# Designing an antibody against a sulfur carrier protein

The target is the sulfur carrier subunit of molybdopterin synthase from an unclassified Chloroflexota bacterium, or possibly one domain of it. Its binding site spans strands and loops, mixing hydrophobic side chains, exposed backbone and charged residues.

Target sequence: MSKLSSSNFTESANLILDKPLVAQRMEVEVAAGQRYIEVLKRFITKPGAAYVVLVDGVVVDQNEIIQPGVEIRCVPQIIGG

Starting antibody Fv: VH: QVQLVQSGAEVKKPGSSVKVSCKASGGSVSTSLVSWVRQAPGQGLEWMGWILLLIGYTNYAQKFQGRVIITADESSNTAYMELNSLKSEDTAVYYCAKPGKYKRDPNTPKPPERSLIWGQGTMVTVSS VL: DIVLTQTPLSLPVSLGDQASISCRSSQSLLYSNGYSNLHWYLQKPGQSPKLLIYKASNRASGVPDRFSGSGSGTDFTLKISRVEAEDLGVYFCSQDFRDYNLTFGAGTKLELK

The predicted pose of the binder on its target:
């Protein structure tokens, strides 16, 4: 019996966060199968922080499900214009 | 499907500039990196830089810093690469590339595939 | 900067031969979850590169199983178990480890003897 869906992966992704979103650069392994927003809220706690989530070079909706083996970065969004 | 169509071949004199366009269909130039890579005749691939238009970020390879300008226009869904102060060694095929959609293989538990989608290339010849 | 060194640069073969191409990275491309961000492309004359293997060992969609990738960290190998005419061209390794500033190996030209 083979696995048919990536949403059932128990594997992980790599999350890379840096200043100013977090106090110091961190690289952490996070479980796949969770939503980006649910994981990121545990690390990015600064009120009013604005950022985009970049996964393997693509901006993703934070409500999407984390896929295994991806690299997740958060890029501070410049406010103003 | 994402497709990238580039502007046509150009012949330029040393000291001039070239601006190559890269029009996307089936995907947005603003919500992913758009990278520029060149290849001189008979030689390997050389990364020049990328743009992430949504947040206004660009990054250039050290070799091209000060000579390359990468821009994009969301309304026309087109990215551009401008290379200034052309020299004969800038003769190359210039490619744009952006990430495609994830592909999944439902029969195996492996990471999803996300390949680059490449434009067809634009030959730029710099000769006296 | 991460430097990728490919060997050999030219690989003459007869159809039906096995072929092996090496790529060595100046830095480890290994994430803690066991994936290495090293990819293999084939470029045929007059065409843009086409993905063969991603994250060291995963075949891209539509790539025949005669292609296999192996290795981790700094040392990577692409193998073709039985070369066919459509396999001729230039093979590149590439990396996008921890940033999106791409690096490419110099290429290996797979050509008939």
């Amino acid at each position: 019996m083979s696995k048919l869906s990536s949403s059932n992966f128990t594997e992980s992704a790599n999350l890379i966060l840096d200043k100013p979103l977090v106090a110091q650069r961190m690289e952490v392994e996070v479980a796949a199968g969770q939503r980006y927003i649910e994981v990121l809220k545990r690390f990015i706690t600064k009120p009013g922080a604005a950022y985009v989530v970049l996964v393997d070079g693509v901006v993703v909706d934070q409500n999407e499900i984390i896929q295994p083996g991806v690299e997740i970065r958060c890029v501070p969004q410049i406010i103003g214009g | 499907q994402v497709q990238l169509v580039q502007s046509g071949a150009e012949v330029k004199k040393p000291g001039s500039s070239v601006k190559v366009s890269c029009k996307a269909s089936g995907g947005s130039v603003s919500t992913s990196l758009v990278s520029w890579v060149r290849q001189a005749p008979g030689q390997g691939l050389e990364w020049m830089g990328w743009i992430l238009l949504l947040i206004g970020y660009t990054n250039y390879a050290q070799k091209f810093q000060g000579r390359v300008i990468i821009t994009a226009d969301e309304s026309s869904n087109t990215a551009y690469m401008e290379l200034n102060s052309l020299k004969s060694e800038d003769t190359a095929v210039y490619y744009c590339a952006k990430p495609g959609k994830y592909k999944r293989d439902p029969n195996t538990p492996k990471p999803p595939e996300r390949s680059l989608i490449w434009g067809q290339g634009t030959m730029v010849t710099v000769s006296s | 900067d991460i430097v990728l060194t490919q060997t050999p640069l030219s690989l003459p073969v007869s159809l039906g031969d096995q072929a092996s191409i090496s790529c060595r990275s100046s830095q480890s491309l290994l994430y803690s979850n066991g994936y290495s961000n090293l990819h293999w492309y084939l470029q045929k004359p007059g065409q843009s590169p086409k993905l063969l293997i991603y994250k060291a060992s995963n075949r891209a969609s539509g790539v025949p199983d005669r292609f296999s990738g192996s290795g981790s960290g700094t040392d990577f190998t692409l193998k073709i178990s039985r070369v066919e005419a459509e396999d001729l061209g230039v093979y590149f390794c590439s990396q996008d480890f921890r940033d999106y500033n791409l690096t490419f190996g110099a290429g290996t030209k797979l050509e008939l003897k």

All structures and binding effects here are computed rather than measured, so they may be mistaken. Binder residues are marked heavy or light, and all others belong to the target. Numbering is sequential along each chain, not by an antibody scheme. Each variant is made from and compared with the template, the best design so far.

## 1. Heavy R104T and heavy P106I

Q: Are these swaps likely to hurt the interaction?

A: No, predicted binding stays about the same, and the template is kept. Neither heavy Arg104 nor heavy Pro106, both in CDR-H3, holds a steady contact, and their replacements only graze the target near Gln67. Heavy Tyr102 loses its packing against target Val70 at little apparent cost.

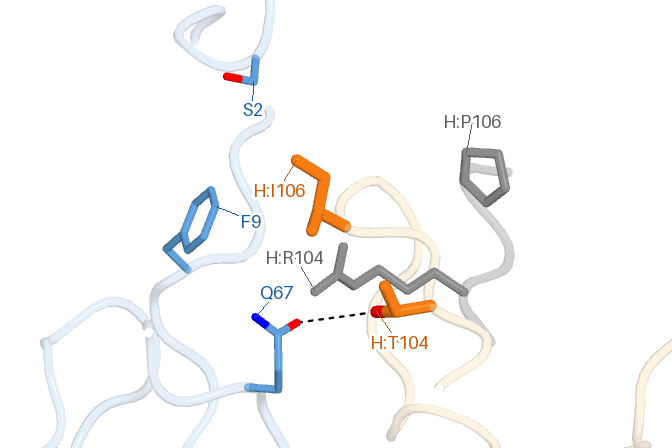
Heavy R104T and P106I near target Phe9 and Gln67, with old side chains overlaid in gray, new ones in orange and target residues in blue. Each close-up shows one of several predicted models, with close polar atoms joined by dashes; some don't hold up in repeat predictions, and the text doesn't count them.

## 2. Heavy S32P and light N33S

Q: Is this variant a better binder, a worse one, or equivalent?

A: A worse binder, by prediction. In the template, heavy Ser32 in CDR-H1 rests against target Val58, and light Asn33 in CDR-L1 meets target Asn14 and Glu29. The variant cannot be placed reliably. Proline might disturb the backbone hydrogen bonds from heavy Thr31 and heavy Leu33 to target Val59 and Gly57, but either swap could be responsible.

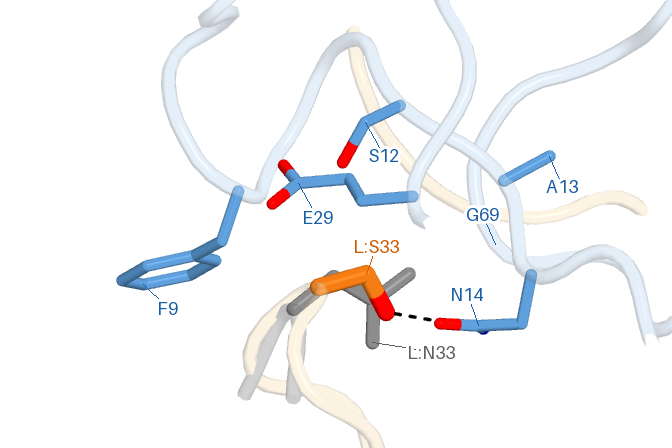
Light N33S near target Asn14 and Glu29.

## 3. Heavy N107H and light Y100K

Q: Is this a gain, a loss, or neutral for binding?

A: Neutral, as modelled. Light Tyr100 in CDR-L3 lies against target Leu54, Asp56, Gly57 and Arg73, hydrogen bonding to Glu71 and the Gly57 backbone. Lysine keeps none of this, while heavy position 107 has no steady contact before or after. The contacts do not explain why so little changes.

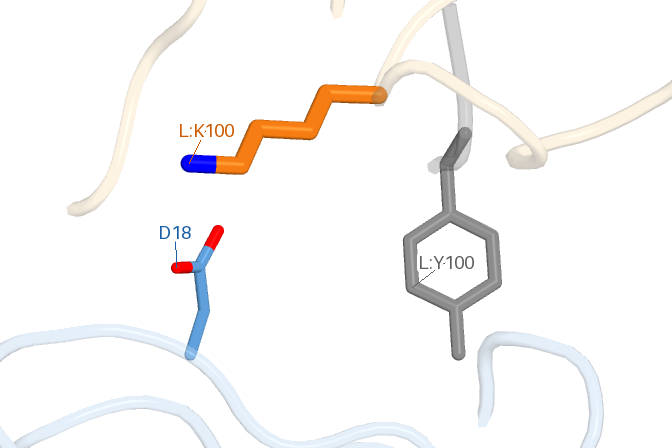
Light Y100K in an overlay, with target Asp18.

## 4. Heavy L52D and light R98I

Q: Is this pair likely to weaken binding?

A: Yes, the predicted loss is large, and no dependable binding arrangement emerges. Heavy Leu52 in CDR-H2 covers target Leu54 and Val59, where burying aspartate's charge would probably be costly. The other swap removes the salt bridge from light Arg98 to target Glu27, so the blame cannot be assigned.

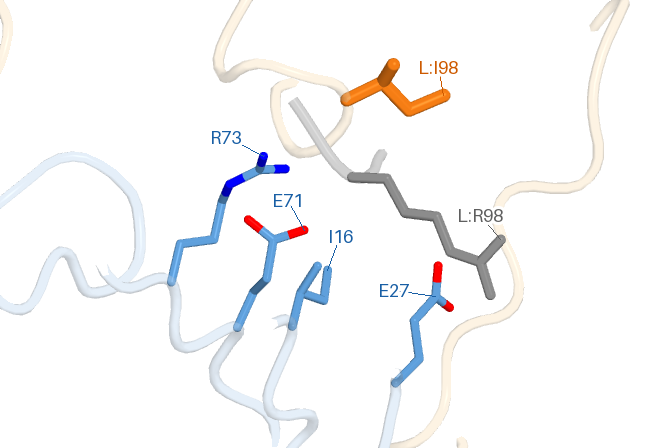
Light R98I overlaid on the template's pose, near target Glu27 and Arg73.

## 5. Heavy L54R and light D99Y

Q: How does this variant compare: better, worse, or equivalent?

A: Far worse in the prediction, with its position on the target uncertain. Heavy Leu54 in CDR-H2 originally meets target Val59, while light Asp99 in CDR-L3 just brushes Arg73. Adding charge at a hydrophobic contact could hurt, as could putting a bulky ring in place of an acid near arginine.

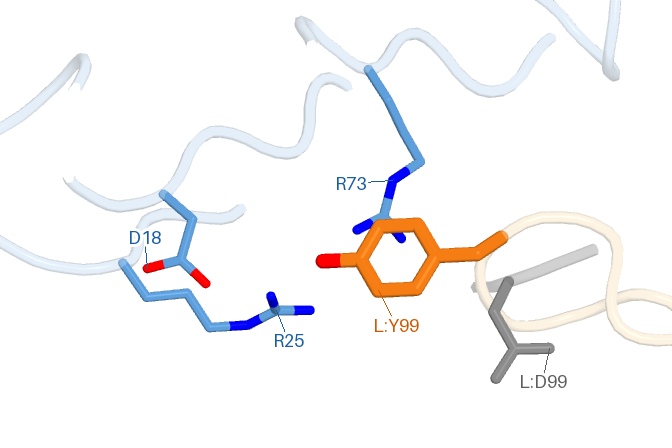
Light D99Y overlaid on the template's pose, near target Asp18, Arg25 and Arg73.

## 6. Heavy S32I and heavy K110I

Q: Which label fits: gain, loss, or neutral?

A: A predicted loss. Heavy Ile32 still meets target Val58, and heavy Ile110 drops a faint contact with Phe9. Heavy Arg114 leaves Val58 for salt bridges with target Asp56 and Glu71, while hydrogen bonds vanish from heavy Tyr57 to the Pro76 backbone and from heavy Tyr102 to Asp56. The larger residue at heavy position 32 may unsettle its surroundings.

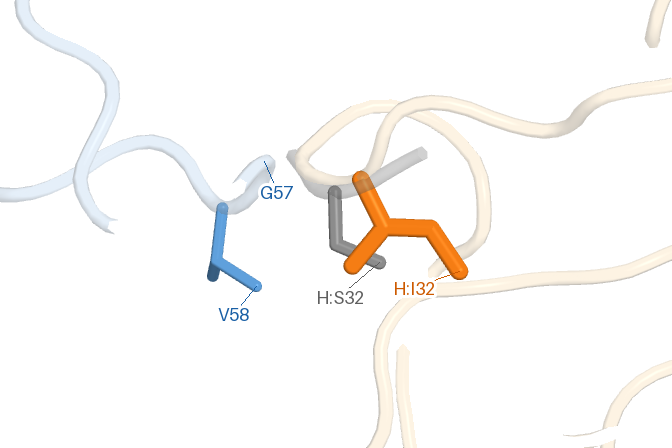
Heavy S32I beside target Gly57 and Val58.

## 7. Heavy L52E and heavy P109R

Q: Should we expect these swaps to hurt binding?

A: Yes, the model scores it far worse and finds no convincing complex. Heavy Pro109 only skims target Phe9, whereas heavy Leu52 sits on the hydrophobic patch. A second setback involving an acid there suggests that the patch disfavors negative charge, although losing proline could also reshape CDR-H3.

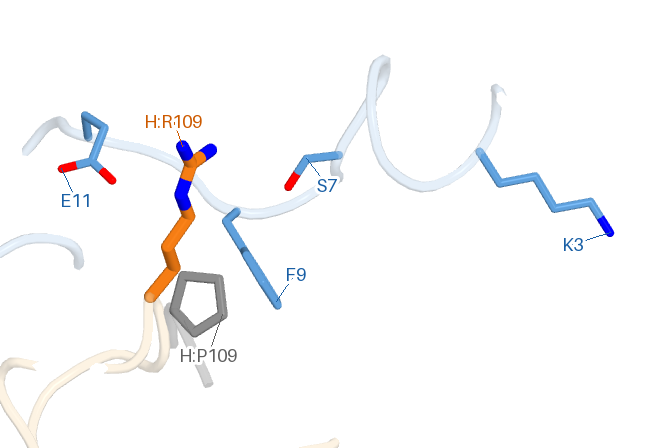
Heavy P109R near target Phe9 and Glu11.

## 8. Heavy Y102H and light R98L

Q: Is the result a better, worse, or equivalent binder?

A: A better binder, by prediction, and both swaps enter the template. Heavy His102 keeps the hydrogen bond to target Asp56 but gives up Val70. Light Leu98 trades the Glu27 salt bridge for packing and a backbone hydrogen bond with target Arg25, retaining its backbone bond to Arg73. New hydrogen bonds join heavy Arg104 to the Pro68 backbone and the light Phe97 backbone to Arg73. Removing a positive charge near target arginines may help, though neither swap is tested alone.

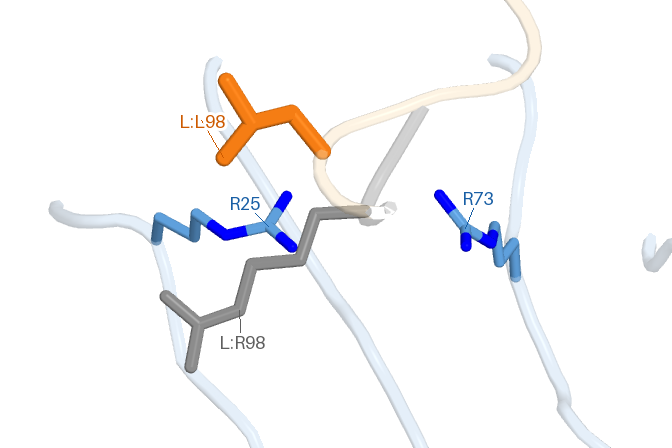
Light R98L in an overlay, with target Arg25 and Arg73.

## 9. Heavy P99S and light D99Y

Q: Does this count as a gain, a loss, or neutral?

A: A large computed loss. Heavy Pro99 in CDR-H3 fits against target Gly57 and Val58; serine bonds to the Asp56 backbone but loses Val58. Light Tyr99 reaches the target Lys19 backbone instead of brushing Arg73. Heavy Leu33 and heavy Leu52 lose some packing, and heavy His102 releases Asp56. Light D99Y has now appeared in two large losses, making it suspect without proving it the cause.

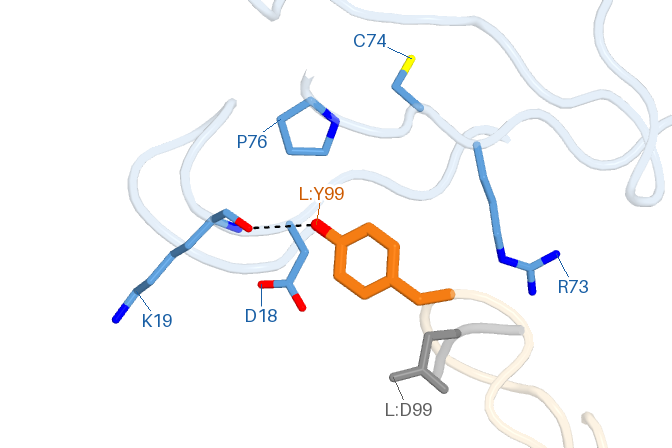
Light D99Y near target Asp18, Lys19 and Arg73.

## 10. Heavy R114A and light Y100R

Q: Is the interaction likely to suffer from these swaps?

A: Yes, it is predicted to suffer greatly. Heavy Arg114 in CDR-H3 bonds to the backbone of target Val55 and Asp56 and touches Val58; alanine only rests against Asp56. Light Arg100 forms a salt bridge with Asp56 but abandons tyrosine's contacts with target Leu54, Gly57 and Arg73. The binder shifts, and the new charge pair apparently cannot compensate.

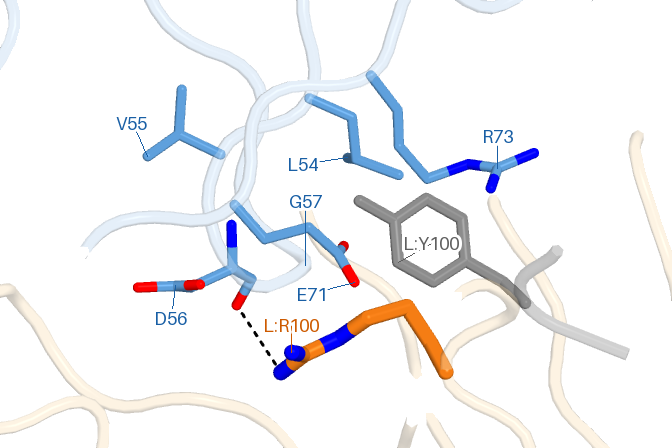
Light Y100R among target Leu54, Asp56, Gly57 and Arg73.

## 11. Heavy P111I and light Y100I

Q: How would you rate this binder: better, worse, or equivalent?

A: Equivalent, as computed, so the template stands. Heavy position 111 grazes target Gly69 either way. Light Ile100 retains only the Arg73 contact, while light Tyr31 gains contacts with target Asn14 and Glu71, and heavy Tyr57 bonds to the Ile78 backbone. These gains may offset the missing ring.

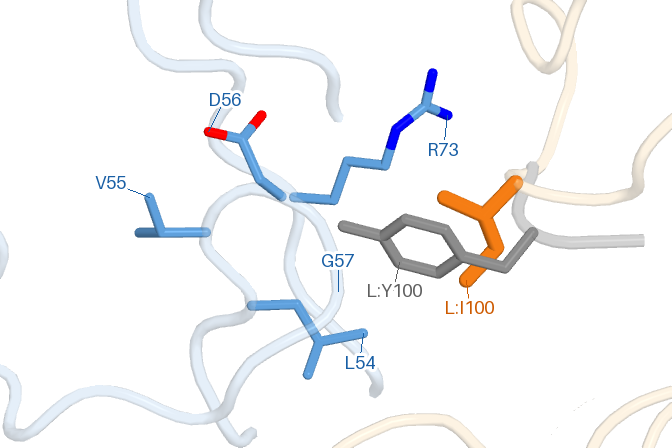
Light Y100I near target Leu54, Asp56 and Arg73.

## 12. Heavy S32R and heavy P111T

Q: Should this variant be labelled gain, loss, or neutral?

A: A large predicted loss, with no trustworthy placement on the target. Heavy Pro111 has little contact to lose and has already tolerated isoleucine. Suspicion therefore falls on replacing heavy Ser32, since a long, charged arginine may fit poorly against target Val58.

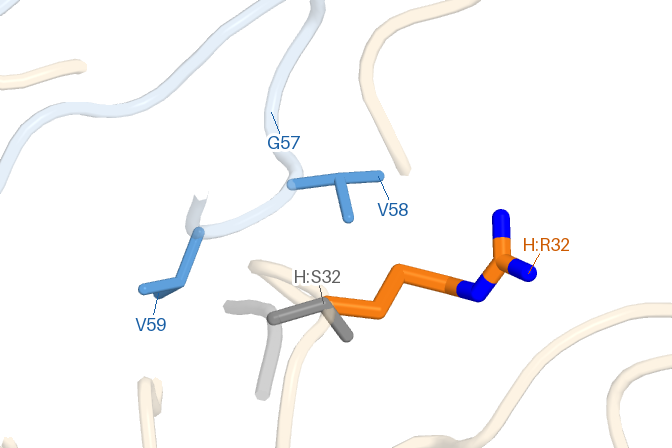
Heavy S32R beside target Gly57, Val58 and Val59.

## 13. Heavy L54K and light L98F

Q: Are these swaps likely to damage binding?

A: No, it is expected to stay about the same, and neither is kept. Heavy Lys54 maintains the contact with target Val59, plausibly through its hydrocarbon stem. Light Phe98 preserves packing against Arg25 and the backbone bond to Arg73, while light Asp99 gains a salt bridge with Arg25. Positive charge alone at heavy position 54 thus seems unlikely to explain variant 5.

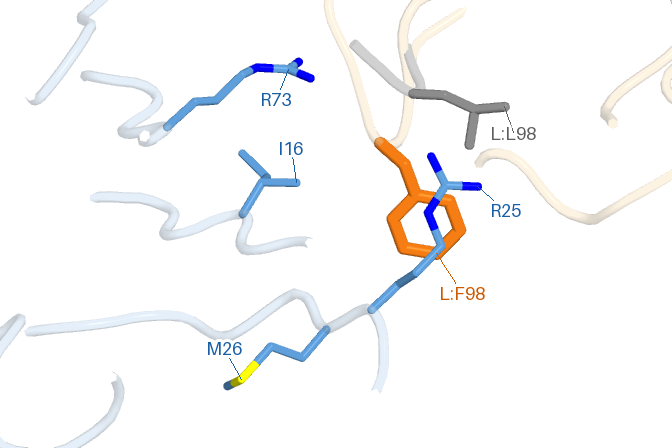
Light L98F near target Ile16, Arg25 and Arg73.

## 14. Light L98A and light Y100V

Q: Do these swaps make a better, worse, or equivalent binder?

A: A worse one, according to the model. Light Ala98 scarcely reaches target Arg25 and loses its backbone bonds, while light Val100 touches only Arg73. Heavy Arg104 also releases target Pro68. Shrinking both CDR-L3 side chains together may remove more contact than the loop can spare.

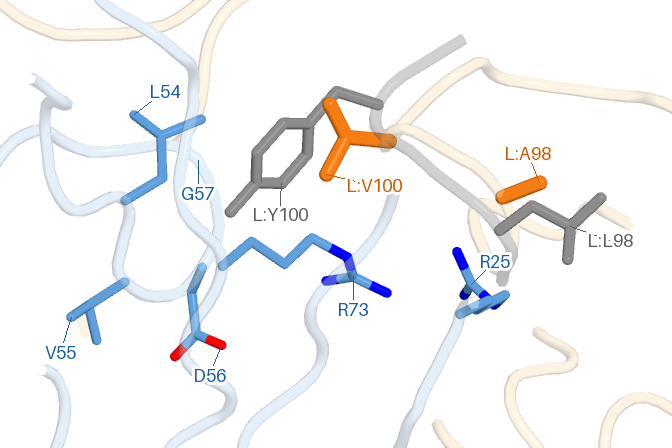
Light L98A and Y100V near target Arg25, Leu54 and Arg73.

## 15. Light N37A and light L98I

Q: For binding, is this a gain, a loss, or neutral?

A: Neutral in the prediction, leaving the template unchanged. Light Ala37 in CDR-L1 loses asparagine's hydrogen bond to target Glu71, and light Ile98 only skims Arg25 and Arg73. New packing by heavy Pro111, heavy Pro112 and light Tyr31 may compensate. Isoleucine's tolerance here points toward heavy L52D as the main trouble in variant 4.

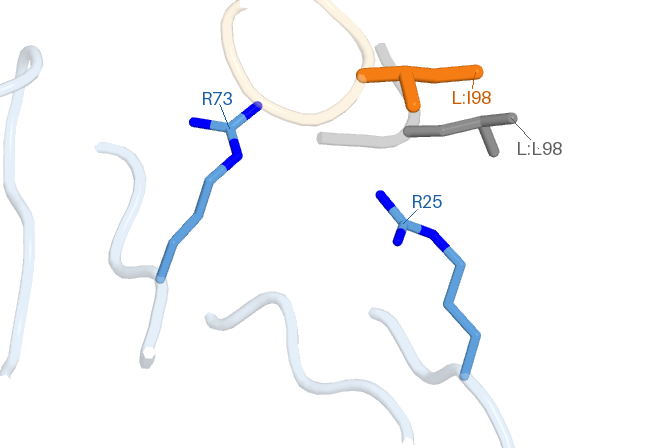
Light L98I beside target Arg25 and Arg73.

## 16. Heavy Y57F and light L98Y

Q: Is this pair likely to hurt the interaction?

A: No, it is predicted to help, and both swaps are kept. Heavy Phe57 in CDR-H2 covers target Val75 and Ile78 as tyrosine does, so the hydroxyl seems dispensable. Light Tyr98 lies against Arg25 without leucine's backbone bonds. Light Tyr31 regains packing with target Asn14 and Glu71, and light Ser32 bonds to the Glu29 backbone. A closer CDR-L1 fit may explain the gain, which cannot be credited to either swap alone.

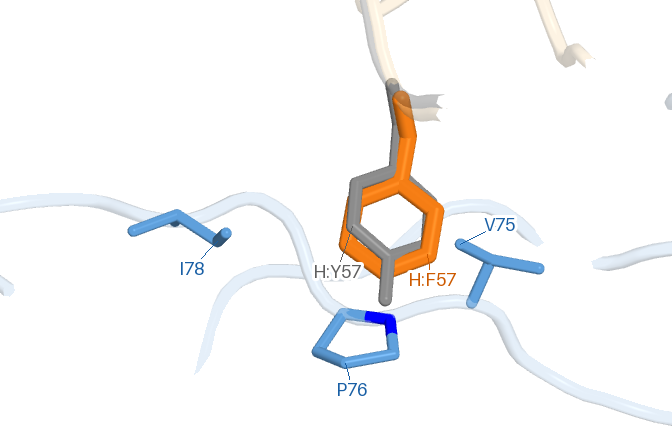
Heavy Y57F beside target Val75, Pro76 and Ile78.

## What this target wants

Variant 16 is the best design overall and is predicted to bind far better than the start. It carries heavy Y57F, heavy Y102H and light R98Y.

Final sequence: VH: QVQLVQSGAEVKKPGSSVKVSCKASGGSVSTSLVSWVRQAPGQGLEWMGWILLLIGFTNYAQKFQGRVIITADESSNTAYMELNSLKSEDTAVYYCAKPGKHKRDPNTPKPPERSLIWGQGTMVTVSS VL: DIVLTQTPLSLPVSLGDQASISCRSSQSLLYSNGYSNLHWYLQKPGQSPKLLIYKASNRASGVPDRFSGSGSGTDFTLKISRVEAEDLGVYFCSQDFYDYNLTFGAGTKLELK

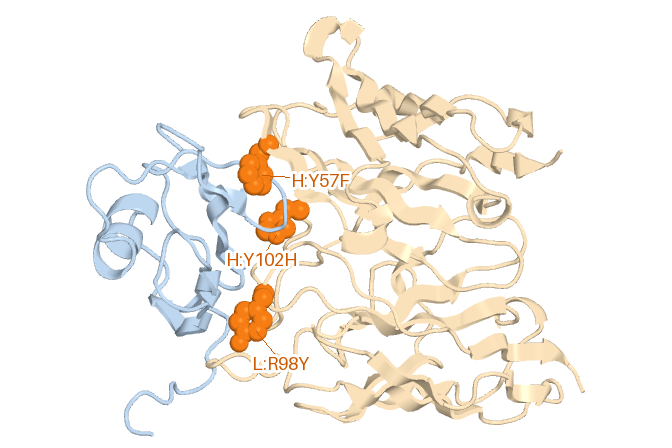
The final complex, with the target pale blue, the binder pale orange and side chains changed from the start as orange spheres.

The predictions favor backbone pairing of heavy Thr31 and heavy Leu33 with target Val59 and Gly57, with a small serine between them and heavy Pro99 nearby. They also favor hydrophobic cover from heavy Leu52, heavy Ile55 and heavy Phe57 over the patch around target Leu54, Val59 and Val75. Around target Asp56 and Glu71, the best model uses hydrogen-bonding or basic partners: heavy His102, heavy Arg114 and light Lys55.

On the light chain, Tyr31 covers target Asn14 and Ile16, and a sizeable uncharged residue at light position 98 appears to suit Arg25, which also pairs with light Asp99. Light Tyr100 makes broad contact, yet variants carrying lysine or isoleucine there hold level.

Because all swaps come in pairs, the warnings are inferences. The predictions disfavor acids at heavy position 52, proline or bulky residues at heavy position 32, tyrosine at light position 99, shrinking light positions 98 and 100 together, and combining heavy R114A with light Y100R.